# Mutating an antibody Fv against Yersinia LafD

The target is the Yersinia flagellar protein LafD, or possibly one domain of it: MTILATAEALSSELESVSQSKDWPRLLLVDERVAHLLVSIAKQKVSSDSVQSLKLLQQSHQRAIQRCQAYQQVLKADMEQMRNRQEGISAYAATAIRAYHDMAQEEGR

The starting Fv has a heavy chain (HC) and a light chain (LC), each numbered sequentially: VH: EVQLQQSGPELVKPGASVKISCKASGYTFLRFLMNWVKQSHGKSLEWIGNIYPGEDDISYNQKFKGKATLTVDKSSTTAYMELRSLTSEDSAVYYCTRAIRTRFDLDYWGQGTTLTVSS VL: DIVMTQSHKFMSTSVGDRVSITCKASQDILLFLAWYQQKPGQSPKLLIYSASTRFTGVPDRFTGSGSGTDFTFTISSVQAEDLAVYYCQQSLQFPFTFGGGTKLEIK

This is the structural model for those sequences.
């Protein structure tokens, strides 16, 4: 698969996965983005790929922004649950930690 | 809080080797790139290379191949850079600095290690 | 190697002024450009990544713009604490390379 085709596929997946809030799958897509960027760093980028790589950067940024916005929603929900003296399940705590780590990778 | 704590200053003779450490804390060490950067007096910053501890993937600036060797100790979350065959041109401040793999910008920096090679 | 050029080594300004620092890449680097601030005696700090996105905690007066080969970093209202050297850096291809730096002096 060419750099152009890979970048286009990853852009589409980033948009789809982040819009549907499938954060565990977003982490898997991020790994493929990382491998693509390392490949690009080791070789020259052809002019055919320039626009698709720009679009990939934009899609990646939007996916991160959607994750950060969801993190704020979860923080508010956790605060409301604590104010009502409700516990947070192990699953919820795990999900919040995963999303916090992703946001910190982009925003810390 | 992300922190990168480097080993202290080094004063060494020409021809020697040194090993600079960078202890990482406050983040998942295996998920981020560790980069090394040289800053010579009166000169700009130079990227030496990076290592990805998660896959033991190492990339070097060709200028520093043979001069620098990058390693990590995953259990202590510590990155190392060894510089060999030192000359006065190696005198500089050396930084470790972190990057995410999907962007490569250098988001957190160690405090720097000053290396002085006296002839 | 991709050469990053900051044409002004020094710029002098006053508190409250607007200042712009330029950076030119020797080839198209898309949006793979970051800006760093290094205050005297300190390590560099990331201010702007992906050409125009502010890093967490960075004040709104710091902005970045451009794509391709020509990039601009702007401080909309300079503060006394902005005395620093500012570096651009490309992160598209190994080896990653930095501009020569622009020292902002406050008169």
């Amino acid at each position: 698969m060419t750099i152009l085709a890979t970048a286009e596929a990853l852009s589409s997946e980033l948009e789809s996965v982040s819009q549907s809030k499938d954060w565990p799958r977003l982490l898997l897509v991020d790994e493929r983005v990382a491998h693509l960027l390392v490949s690009i760093a080791k070789q020259k980028v052809s002019s055919d790929s320039v626009q698709s790589l720009k679009l990939l950067q934009q899609s990646h940024q939007r996916a991160i922004q959607r994750c950060q916005a969801y993190q704020q929603v979860l923080k508010a929900d956790m605060e409301q649950m604590r104010n009502r003296q409700e516990g947070i399940s192990a699953y919820a705590a795990t999900a919040i930690r995963a999303y916090h780590d992703m946001a910190q990778e982009e925003g810390r | 809080e992300v922190q990168l704590q480097q080993s202290g200053p080094e004063l060494v003779k020409p021809g020697a080797s040194v090993k600079i450490s960078c202890k990482a804390s406050g983040y998942t060490f295996l998920r981020f790139l560790m980069n090394w950067v040289k800053q010579s007096h009166g000169k700009s910053l130079e990227w030496i290379g990076n290592i990805y501890p998660g896959e033991d993937d190492i990339s070097y600036n060709q200028k520093f191949k043979g001069k620098a060797t990058l390693t990590v100790d995953k259990s202590s979350t510590t990155a190392y850079m060894e510089l060999r065959s030192l000359t006065s041109e190696d005198s500089a401040v050396y930084y470790c600095t972190r990057a995410i793999r999907t962007r490569f910008d250098l988001d957190y920096w160690g405090q720097g290690t000053t290396l002085t090679v006296s002839s | 190697d991709i050469v990053m050029t900051q044409s002004h080594k020094f710029m002098s300004t006053s508190v409250g002024d607007r200042v712009s620092i330029t950076c030119k890449a020797s080839q198209d680097i898309l949006l793979f450009l970051a800006w760093y601030q290094q205050k005297p005696g300190q390590s560099p700090k990331l201010l702007i990544y992906s050409a125009s996105t502010r890093f967490t905690g960075v004040p709104d007066r710091f902005t970045g713009s451009g794509s391709g080969t020509d990039f601009t970093f702007t401080i909309s209202s300079v503060q006394a604490e902005d005395l620093a050297v500012y570096y651009c850096q490309q992160s598209l291809q190994f080896p990653f390379t930095f501009g020569g730096g622009t020292k902002l002096e406050i008169k």

All structures and binding outcomes here are computed predictions, and none has been measured.

## The heavy-chain loops and CDR-L2

Step 1 makes the mutations HC R31V/E55D. HC R31, in CDR-H1, forms a salt bridge with target E105. HC E55, in CDR-H2, hydrogen bonds to target H35 but sits near the like-charged target E31. Predicted binding is weaker, so the starting design remains the parent sequence.

The valine rests against target M102, and the shorter aspartate finds no lasting partner. The antibody also shifts, gaining contacts with target D101 while losing the salt bridge from HC D57 to target K42. The lost charge pairs may explain the decline, though neither mutation can be blamed alone.

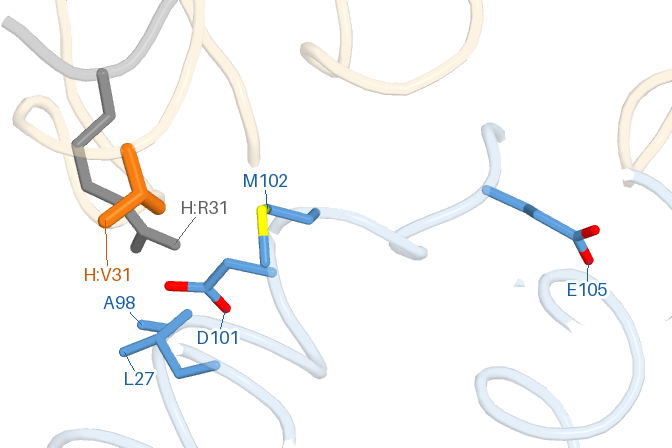
HC R31V is shown near target D101, M102 and E105, with the old side chain in gray, the new one in orange and target residues in blue. These views use one predicted model apiece and draw its polar contacts as dashes; a bond that most other predictions lack is treated as absent in the text.

Step 2 is HC I100S in CDR-H3, where the isoleucine lies against target E105 and E106. The mutation is predicted to be tolerated, with no real gain, and is not kept. Serine makes no consistent contact with the target. A hydrocarbon side chain is an indifferent partner for glutamates, so the original contact probably contributes little.

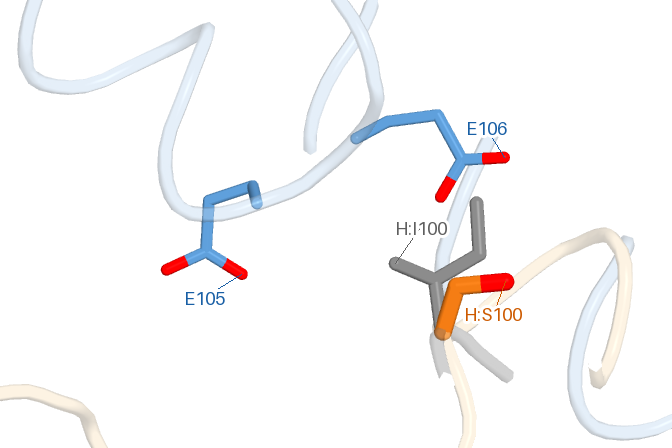
HC I100S is shown with target E105 and E106.

Step 3 tries LC T53Q in CDR-L2, whose threonine only grazes target Q61. Predicted binding is about the same, and the parent sequence stays. Although glutamine is longer and can hydrogen bond, it too just brushes Q61.

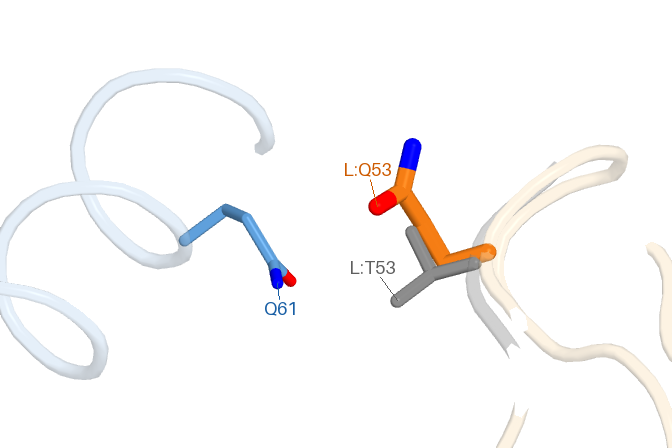
LC T53Q is shown beside target Q61.

Step 4, HC R101P, replaces a CDR-H3 arginine that forms a salt bridge with target E31 and leans on target A34. The calculation neither favors nor disfavors it, and it is set aside.

Proline keeps the A34 contact and gives up the salt bridge. As the antibody shifts, HC E55 moves clear of target E31 and HC F104 reaches target A41. Relieving that repulsion and adding this contact may offset the lost charge pair.

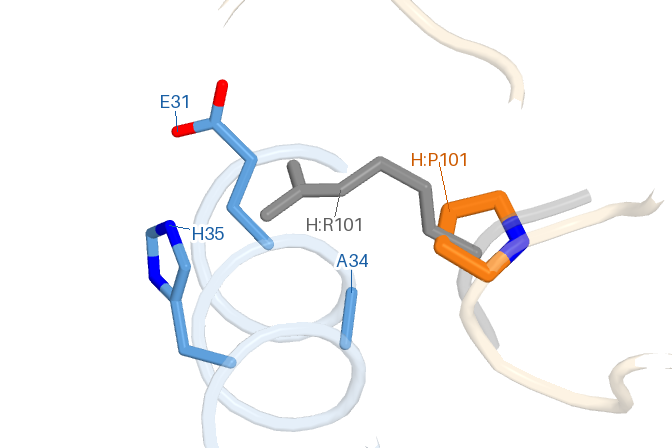
HC R101P is shown with target E31, A34 and H35.

Step 5 is HC F104A, also in CDR-H3. The phenylalanine ring sits against target L37 and V38, a nonpolar patch on a helix. The mutation is predicted to be damaging and is dropped. The model no longer places the antibody with confidence, so new contacts cannot be read. A methyl group is probably too short to reach this patch.

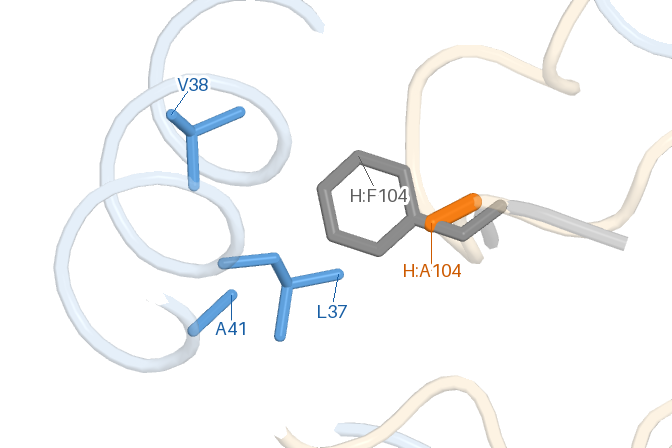
HC F104A is shown with target L37, V38 and A41.

Step 6 makes HC E55S, at the glutamate that bonds to target H35 and lies close to target E31. Predicted binding is essentially unchanged, and the parent sequence stands. Serine holds no contact with the target, so losing the hydrogen bond and losing the repulsion may roughly cancel. This also hints that the H35 bond was not the main loss in step 1.

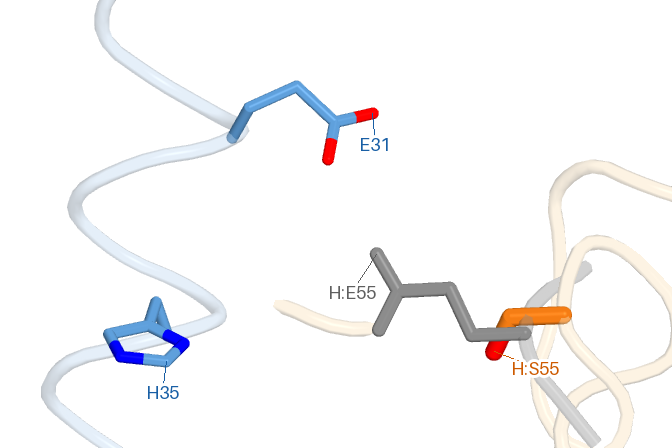
HC E55S is shown with target E31 and H35.

## The target helix from V50 to Q61, and the heavy-chain rim

Step 7 introduces LC L30I in CDR-L1, where leucine nestles against target V50, L53 and K54. Predicted binding is stronger, and this design becomes the parent sequence.

Isoleucine touches the same residues, and the neighboring LC L31 now reaches K54 too. This surface suits a nonpolar partner, since even lysine has a hydrocarbon stem. Isoleucine branches closer to the backbone than leucine does, which may seat the loop more snugly.

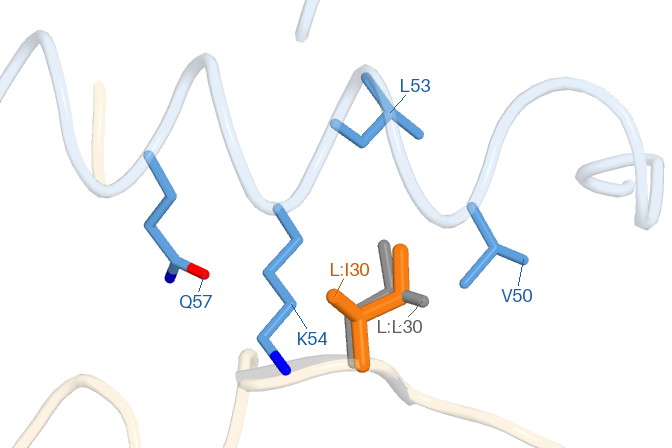
LC L30I is shown with target V50, L53, K54 and Q57.

Step 8 combines HC F32M with LC T53I. In the parent sequence, HC F32 of CDR-H1 rests on target Q104, and LC T53 skims target Q61. The pair is favored by the calculation, and both mutations are carried forward.

Isoleucine makes fuller contact with Q61, while methionine only brushes target E105 and E106. HC R101 loses a hydrogen bond to target H35, and HC T102 leaves target H60. These contacts do not clearly explain the gain, and neither mutation is tested alone.

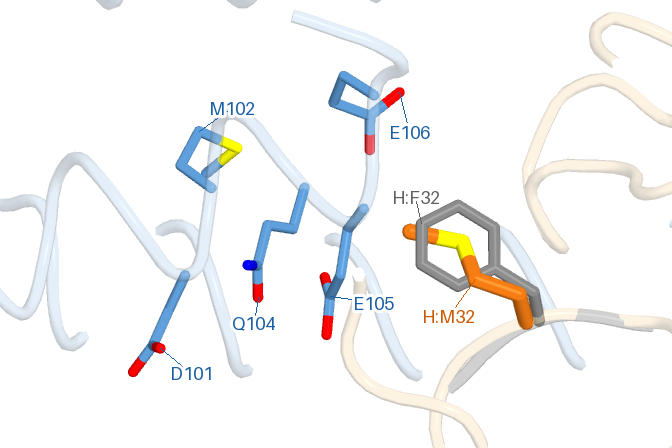
HC F32M is shown with target Q104, E105 and E106.

Step 9 joins HC D57N with LC L31E/F32L. HC D57, in CDR-H2, forms the salt bridge with target K42. In CDR-L1, LC L31 lies against target K54 and hydrogen bonds through its backbone to target Q57, while LC F32 covers target L37 and Q57. Predicted binding is far weaker, so the parent sequence is retained.

All three replacements make only glancing contacts, and new hydrogen bonds elsewhere do not compensate. Asparagine lacks the charge to pair with K42, the glutamate forms no salt bridge with K54, and leucine loses the ring's contact with L37. Any of these losses could matter.

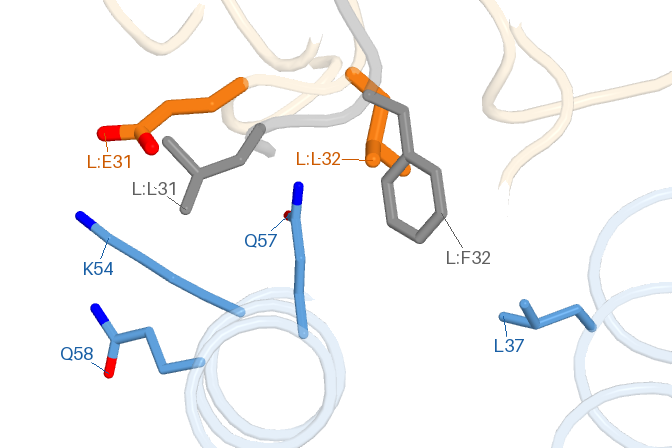
LC L31E/F32L is shown with target L37, K54, Q57 and Q58.

## CDR-H3 and the positions around it

Step 10 is HC T102R. This CDR-H3 threonine fits against target D30, V33 and A34. The mutation is predicted to weaken binding and is discarded.

Arginine gains salt bridges to target D30 and E105 and touches target H60, but loses V33. The contacts alone would suggest an improvement. One possible explanation is that a compact residue fits this spot better, and that burying and immobilizing a long charged chain costs more than its salt bridges return.

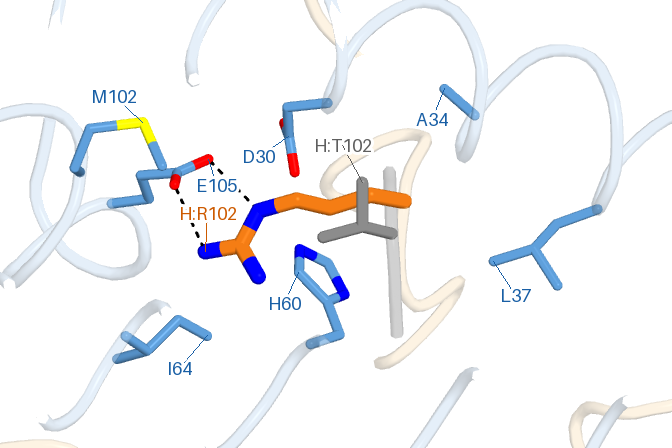
HC T102R is shown with target D30, A34, H60 and E105.

Step 11 pairs HC M32Y with LC I53N. The methionine lightly touches target E105 and E106, and the isoleucine lies against target Q61. Together they are predicted to be tolerated, without benefit, and the parent sequence is unchanged. Tyrosine settles on E105 and asparagine keeps the Q61 contact, which suggests that both positions accept quite different side chains.

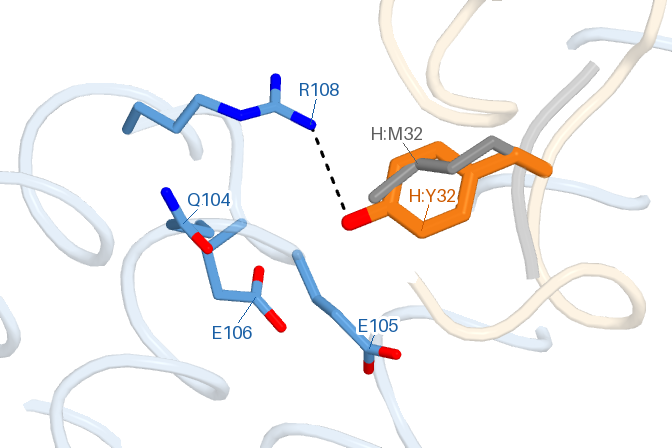
HC M32Y is shown with target Q104, E105, E106 and R108.

Step 12 tests HC D107V, at a CDR-H3 aspartate with no persistent target contact. It is disfavored by the calculation and is not kept. Valine gains a contact with target E105, so the contacts do not account for the decline. A polar group here may help support the loop, or valine may simply be a poor neighbor for a glutamate.

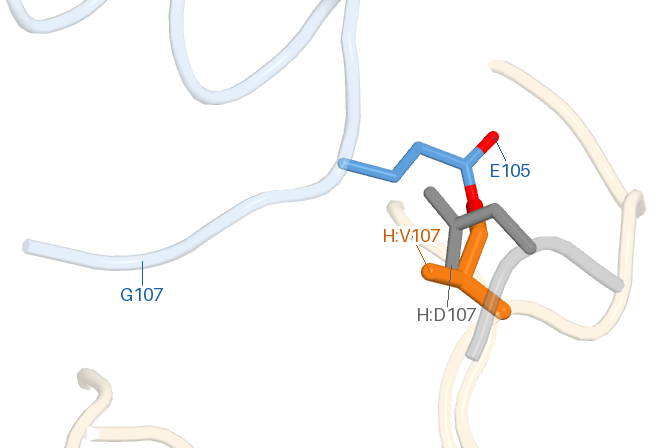
HC D107V is shown with target E105 and G107.

Step 13 makes LC I53N alone, changing the residue that rests on target Q61. Predicted binding holds about level, and isoleucine stays in the parent sequence. Asparagine lies against Q61 much as isoleucine does, so this contact does not appear to need a hydrophobic side chain.

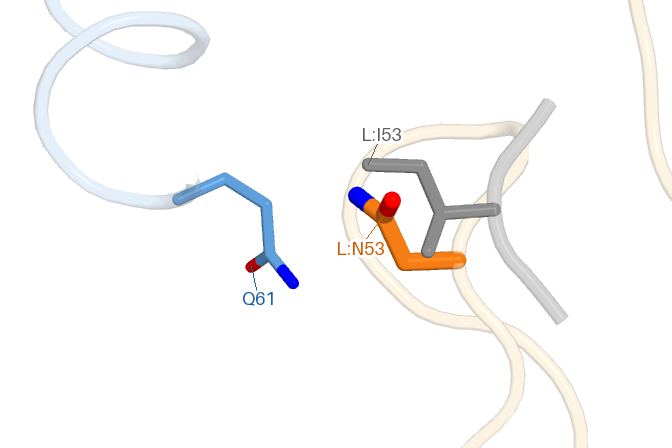
LC I53N is shown beside target Q61.

Step 14 combines HC I100S/F104K with LC I53N. HC I100 now only skims target E106 and G107, HC F104 covers target L37 and V38, and LC I53 meets target Q61. The combination is predicted to boost binding and becomes the parent sequence.

Lysine hydrogen bonds to the backbone of L37, serine grazes target E105, and asparagine stays on Q61. HC R101 gains target V38, HC T102 trades target D30 for H60, and LC L31 reaches target Q58. Unlike the alanine of step 5, lysine is long enough to reach the helix, and its amine can donate a hydrogen bond. The other two mutations were each neutral earlier, which points toward HC F104K, but it is never tested alone and the gain belongs to the set.

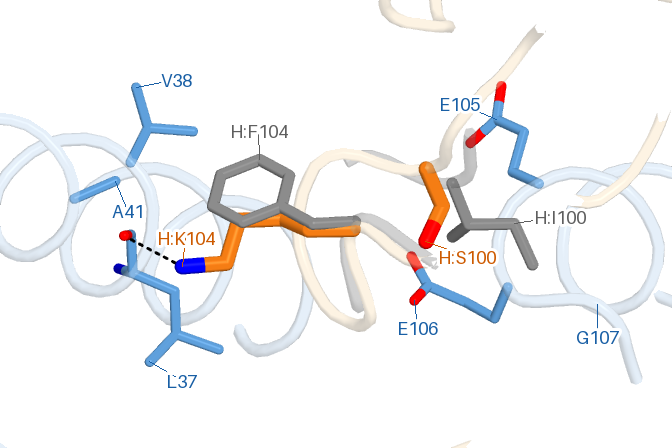
HC I100S/F104K is shown with target L37, V38, A41, E105 and E106.

## Around target Q104, Q61 and Q57

Step 15 is HC M32Y/D107T. The methionine here brushes target Q104, and the aspartate has no stable partner on the target. Predicted binding hardly moves, and neither mutation is adopted.

Tyrosine lies against Q104, while threonine stays clear of the target. HC R31 gains a salt bridge to target E31, and HC K104 swaps its hydrogen bond to target L37 for a contact with V38, so gains and losses may balance. Threonine resembles valine in shape but carries a hydroxyl, which fits the idea that HC position 107 prefers a polar residue.

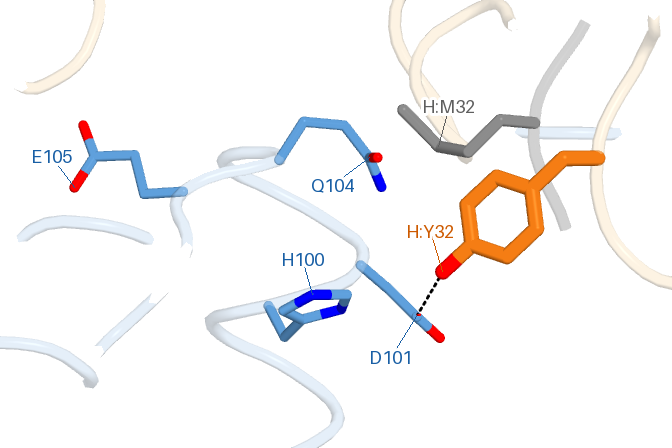
HC M32Y is shown with target H100, D101, Q104 and E105.

Step 16 brings together HC Y27L/T28R and LC Y49R. In CDR-H1, HC Y27 grazes target Q104 and HC T28 has no regular contact. LC Y49, a framework residue, hydrogen bonds to target Q61. The set is predicted to diminish binding, and the parent sequence stays.

HC R28 forms a salt bridge with target D101, but HC L27 makes no lasting contact, and LC R49 gives up the Q61 bond for a faint touch on target E105. Losing that bond, or any structural support from the tyrosines, may outweigh the added charge pairing. The individual effects cannot be separated.

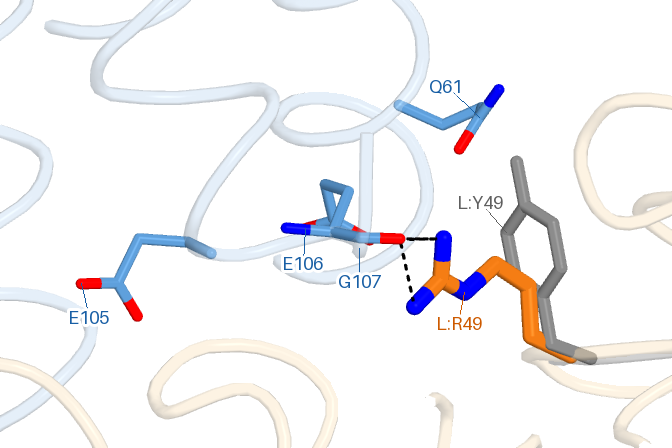
LC Y49R is shown with target Q61, E105, E106 and G107.

Step 17 pairs HC R98S with LC F32S. HC R98, at the base of CDR-H3, makes only slight contact with target Q104, while LC F32 spans target L37 and Q57. These mutations are predicted to be severely damaging and are left out.

LC S32 hydrogen bonds to Q57 but no longer meets L37, and HC S98 has no steady partner. The hydrogen bonds from HC K104 to L37 and from the LC L31 backbone to Q57 both disappear. The ring may brace this junction of the two chains, as step 9 also suggests, although losing HC R98 could itself unsettle CDR-H3.

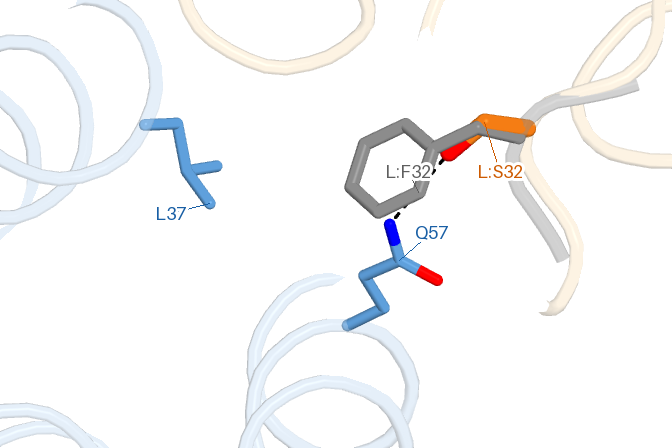
LC F32S is shown with target L37 and Q57.

## What the predictions favor on LafD

The best design comes from step 14 and carries HC F32M/I100S/F104K and LC L30I/T53N. Its interface is modelled with confidence, and its predicted binding is far stronger than that of the starting design.

Its sequence is: VH: EVQLQQSGPELVKPGASVKISCKASGYTFLRMLMNWVKQSHGKSLEWIGNIYPGEDDISYNQKFKGKATLTVDKSSTTAYMELRSLTSEDSAVYYCTRASRTRKDLDYWGQGTTLTVSS VL: DIVMTQSHKFMSTSVGDRVSITCKASQDIILFLAWYQQKPGQSPKLLIYSASNRFTGVPDRFTGSGSGTDFTFTISSVQAEDLAVYYCQQSLQFPFTFGGGTKLEIK

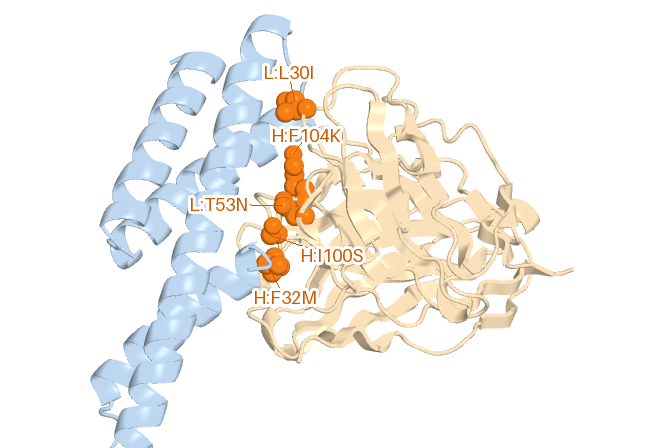
The whole final complex is shown with the target in pale blue, the binder in pale orange and the side chains that differ from the start as orange spheres.

The predictions favor a close fit to two helical stretches of the target, D30 to K42 and V50 to Q61. On the second, they favor isoleucine at LC 30 against target V50, L53 and K54, the only single mutation predicted to strengthen binding. LC L31 and the aromatic LC F32, which bridges target L37 and Q57, are best retained. Both designs that replace this ring fare far worse, though each carries other mutations.

On the first stretch, the calculation favors compact threonine over arginine at HC 102, beside target V33 and A34. HC 104 appears to need enough length to reach target L37, which phenylalanine and lysine have and alanine lacks. The best design also keeps the salt bridge from HC D57 to target K42, the hydrogen bond from LC Y49 to target Q61, and the hold of LC Q93 and F94 on target A41 to Q43, although none of these is tested alone.

HC positions 32, 55, 100 and 101 and LC position 53 each tolerate some change in chemistry. The predictions argue against stripping the central contacts, placing valine at HC 107, or adding arginines merely because acidic residues lie nearby. On this target, a new salt bridge does not by itself mean stronger predicted binding.